The target is a eukaryotic dienelactone hydrolase domain-containing protein.

Target sequence: MQKVTFGDAQIPGYECGDKSSPAVIVIQEWWGVTENIQRQALKLSEDGGFRCIVPDLYKGKLGVDVEEAHHLMTSLDWPNAKDELVECAKYLRASGSPKVGVVGFCMGGALALIAAQHADDVTCAAPFYGTPDPAICQTDKITKPVQAHFGELDNLAGFSDPDAAKKLLANLRAAGSDCELHMYPNVGHAFMNDLPAPYPDWDAREKTQGFPRFDSAQVNAAWSRLLEFFRKHLA

Starting nanobody, numbered sequentially: QVQLQESGGGLVQAGGSLRLSCAASGNISSIFDIGWYRQAPGKEREFVAAIYSNGFLVYADSVKGRFTISRDNAKNTVYLQMNSLKPEDTAVYYCASRFNIYWGQGTQVTVSS

All structures and effects here are computed predictions, untested by experiment.

Round 1 applied F32→Y and N54→L to the starting nanobody, the initial reference. In CDR1, F32 lay against target A157 and G158. In CDR2, N54 touched target L156 and hydrogen-bonded to N155 and the Q209 backbone. The variant was predicted to bind far worse. No reliable pose emerged, but leucine's inability to form side-chain hydrogen bonds may have contributed.

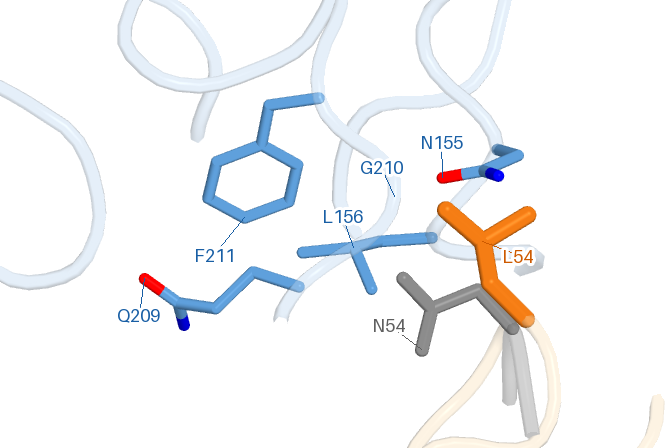
N54→L overlaid on the earlier pose near target N155, L156 and Q209, with the old side chain gray, the new orange and target residues blue. In every panel, a dashed line is a polar contact in that particular model; only those that persist from model to model count as bonds in the text.

Round 2 tried S53→V and F99→W. S53 hydrogen-bonded to the target's A157 backbone, while F99 in CDR3 sat against target M73, W78 and F159. The calculation strongly disfavored the pair. Without a trustworthy pose, crowding by either larger side chain remained a guess.

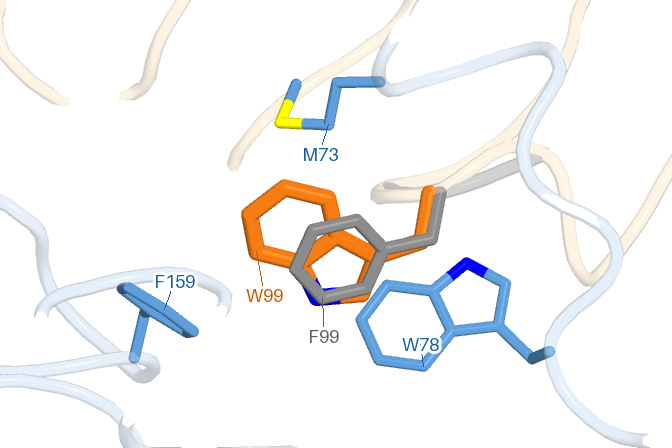
F99→W beside target M73, W78 and F159.

Round 3 made F56→L and V58→L in CDR2. F56 contacted target V66, T208 and Q209, and V58 touched target E67. This design was expected to be a stronger binder and became the reference. Both leucines met target V66, and L58 also reached H70, plausibly a better hydrophobic fit. Binder Y102 gained contact with target D133, though binder N54 and R98 each lost a hydrogen bond.

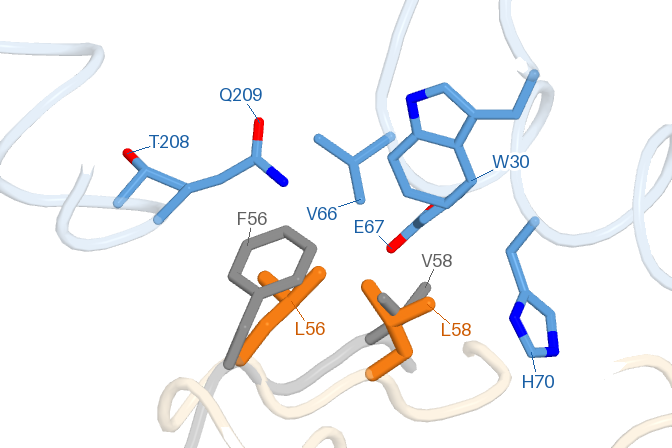
F56→L and V58→L near target V66, E67, H70, T208 and Q209.

Round 4 combined I28→V in CDR1 with A50→S in CDR2. I28 had no lasting target contact, and A50 only grazed target H70. The pair was computed to be favorable and was carried forward. Neither position's contacts changed, leaving the gain without a direct explanation. Among other shifts, binder F32 traded target A157 for F159, and binder R98 reached target D133.

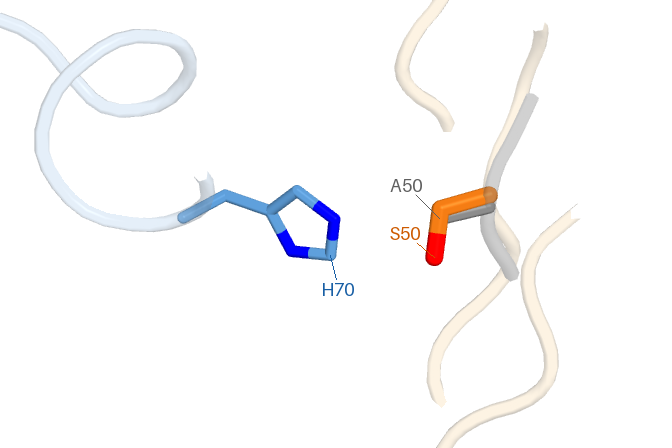
A50→S beside target H70.

Round 5 introduced I31→P and N54→Y. I31 brushed target A157 and G158, and N54 still hydrogen-bonded to the target's Q209 backbone. A much weaker binder was expected, and no dependable pose was found. Proline may have distorted CDR1, or tyrosine may have been too bulky for asparagine's place.

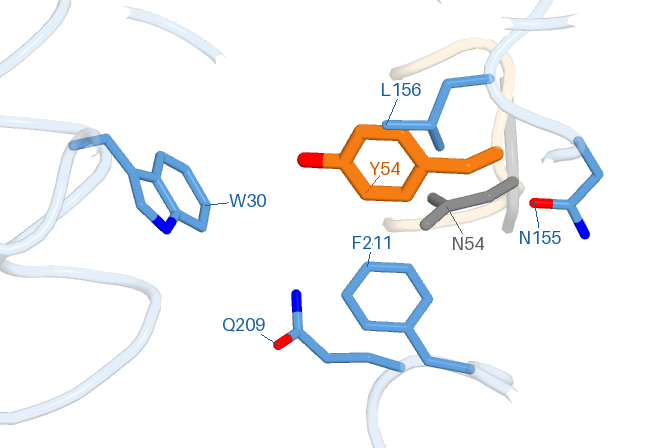
N54→Y near target N155, L156 and Q209.

Round 6 paired S29→I with F99→L. S29 hydrogen-bonded to target K167, and F99 rested on target M73, W78 and F159. The mutations were computed to be highly unfavorable, and the pose was uncertain. Losing either the serine hydroxyl or the phenyl ring could have been responsible.

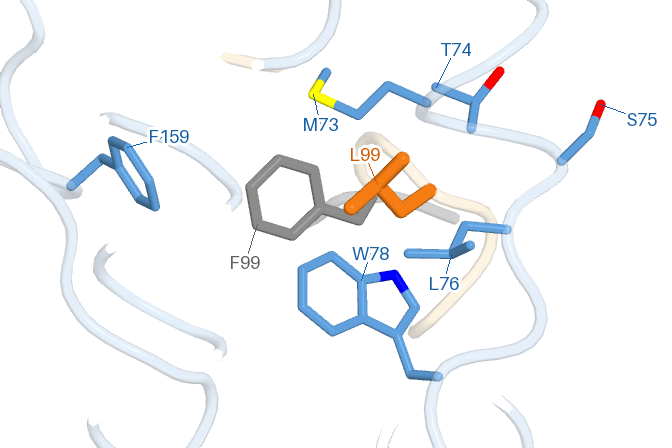
F99→L overlaid on the earlier pose near target M73, W78 and F159.

Round 7 tested S53→T and N100→L. S53 hydrogen-bonded to the target's A157 backbone, and N100 in CDR3 touched target T74. Binding was predicted to be far worse. Both replacements kept those contacts, and although binder I101 lost target W78, the contacts did not explain so large a drop.

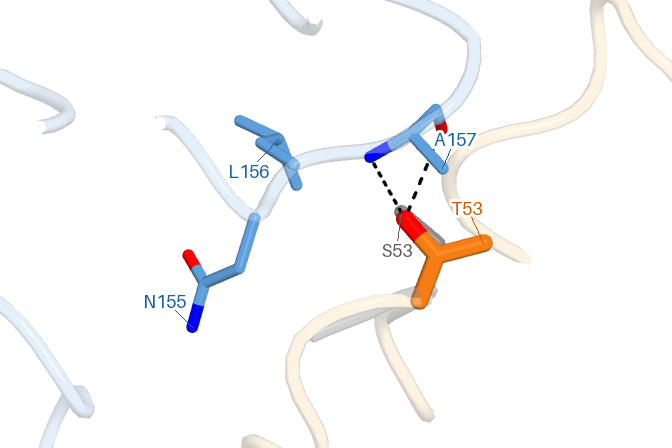
S53→T near target N155, L156 and A157.

Round 8 made S29→Y and F32→Y. S29 bonded to target K167, while F32 lay along target L156, G158 and F159. The calculation heavily disfavored this variant and gave no credible pose. Tyrosine at 32 had now fared poorly with two different partners, suggesting that its added hydroxyl fitted badly.

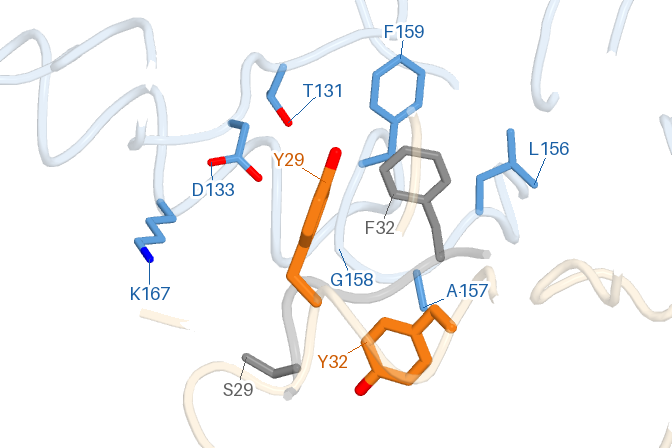
S29→Y and F32→Y near target L156, G158, F159 and K167.

Round 9 shortened two CDR3 side chains with N100→S and Y102→T. N100 touched target T74, and Y102 both contacted and hydrogen-bonded to target D133. The result was expected to be a far weaker binder. The pose was unreliable, but the smaller residues may have fallen short of their partners.

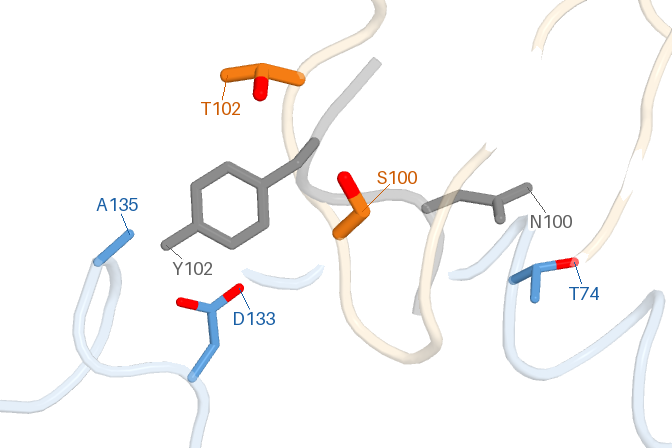
N100→S and Y102→T near target T74, D133 and A135.

Round 10 changed CDR1 with D33→I and I34→T. Neither original residue touched the target consistently. Predicted to bind better, this variant became the reference. I33 lightly touched target H70 and M73, while T34 stayed out of contact. Binder Y52 exchanged target L156 for W30, and binder Y37 lost its hydrogen bond to target H70. Replacing a charge with a hydrophobic group near the methionine may have helped, though neither mutation was tested alone.

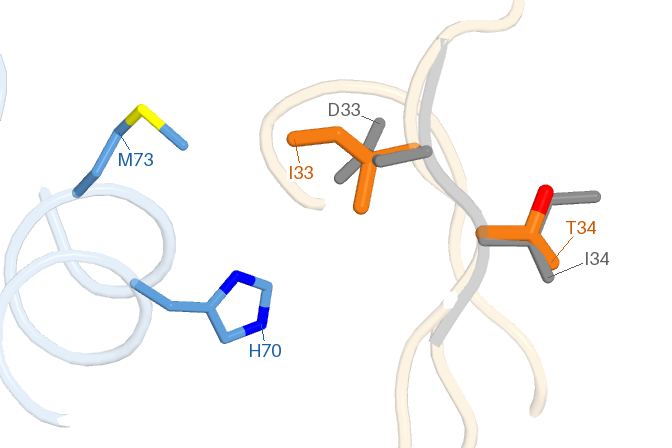
D33→I and I34→T near target H70 and M73.

Round 11 brought in S53→G and Y102→H. The original residues hydrogen-bonded to the target's A157 backbone and D133, respectively. The calculation disfavored the change. H102 preserved the D133 bond, but G53 lost A157 and merely skimmed target N155, and binder F32 left target G158. A looser hold on this target loop was the likelier cause.

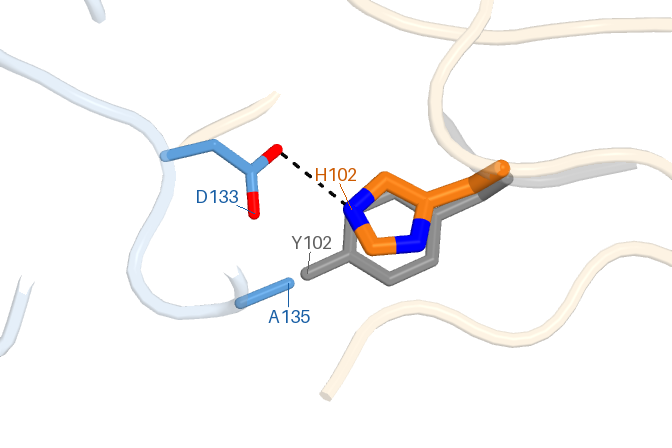
Y102→H beside target D133 and A135.

Round 12 tried I33→T and L56→I. I33 had slight contact with target H70 and M73, and L56 leaned on target V66. A weaker binder was expected. T33 made no sustained contact, and I56 shifted from target V66 to Q209. Both changes gave up hydrophobic contact, which probably mattered.

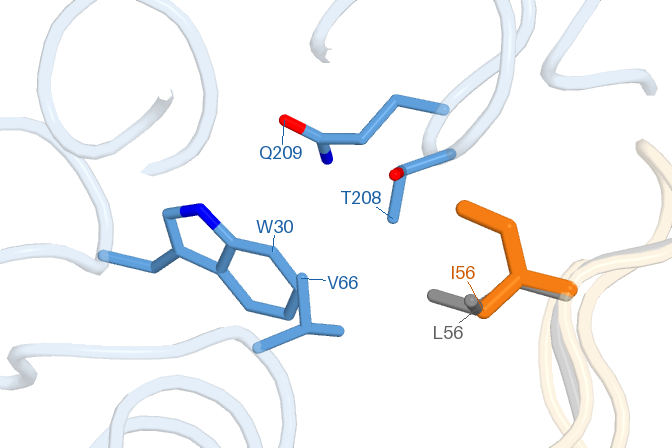
L56→I near target V66, T208 and Q209.

Round 13 applied F32→V and F99→V. F32 covered target G158 and F159, and F99 spanned target M73, W78 and F159. These were computed to be very unfavorable. V32 only grazed target A157, while V99 kept M73 and W78 alone. Neither reached target F159, suggesting that valine was too small to replace these rings.

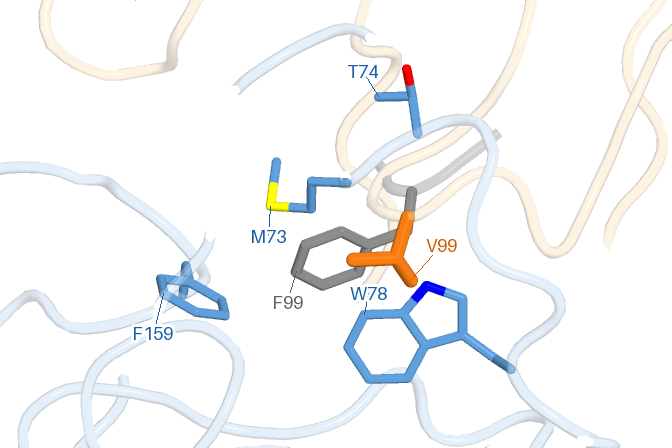
F99→V near target M73, W78 and F159.

Round 14 combined F32→L with Y102→F. F32 lay on target G158 and F159, and Y102 hydrogen-bonded to target D133. The design was predicted to bind much worse. L32 was left brushing target A157, and F102, lacking a hydroxyl, moved from target D133 to A135. Either loss could have accounted for the decline.

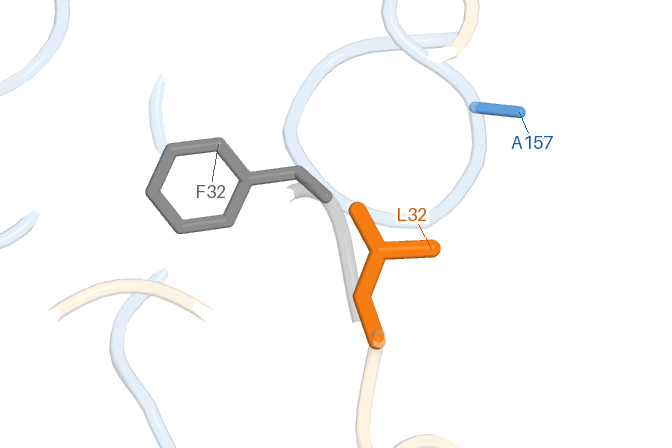
F32→L beside target A157, with the old binder overlaid on the new pose.

Round 15 made I33→S and I101→H. I33 skimmed target H70 and M73, while I101 in CDR3 contacted target D133 and I136. The pair was disfavored by the calculation. S33 had no persistent contact, and H101 lost target I136 and only just reached D133. Both positions seemed better served by a nonpolar side chain.

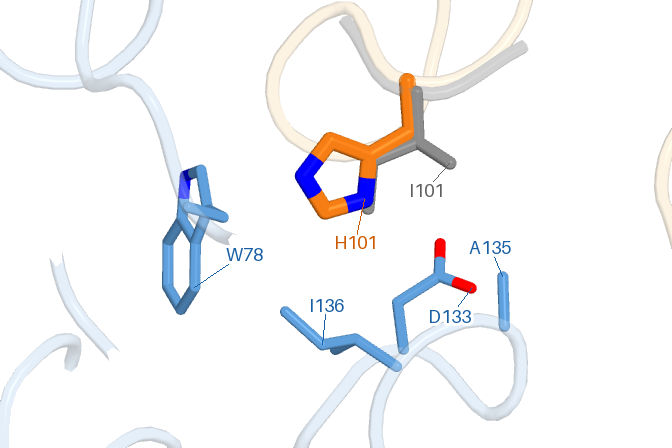
I101→H near target D133, A135 and I136.

The best design overall was the round 10 reference, predicted to bind far better than the start, with a confidently modelled interface. It carried I28→V, D33→I, I34→T, A50→S, F56→L and V58→L.

Final sequence: QVQLQESGGGLVQAGGSLRLSCAASGNVSSIFITGWYRQAPGKEREFVASIYSNGLLLYADSVKGRFTISRDNAKNTVYLQMNSLKPEDTAVYYCASRFNIYWGQGTQVTVSS

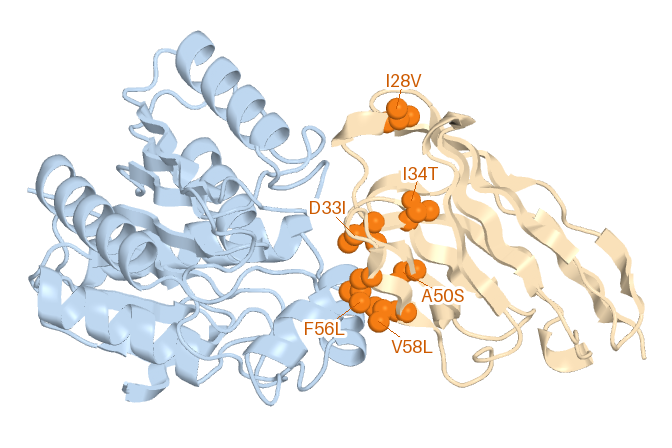
The final complex, with the target pale blue, the binder pale orange and side chains differing from the start as orange spheres.

The predictions favored phenylalanine at binder positions 32 and 99, both against target F159, with F99 also meeting M73 and W78. Around target V66, H70 and M73, they favored aliphatic L56, L58 and I33 from the binder. Binder F47 and Y52 also lay against target H70, which hydrogen-bonded to binder S50 and Y52 in the final model. Target D133 was met by a salt bridge from binder R98 and a hydrogen bond from Y102, with nonpolar I101 reaching target I136. Small polar binder residues supplied further hydrogen bonds: S29 to target K167, and S53, N54 and N100 to the target backbone at A157, Q209 and T74.

The calculations argued against resizing either key phenylalanine, replacing those hydrogen-bonding residues, putting isoleucine at binder position 56, or placing polar side chains at 33 and 101. Because every mutation was tested with a partner, these preferences remained inferences about individual positions.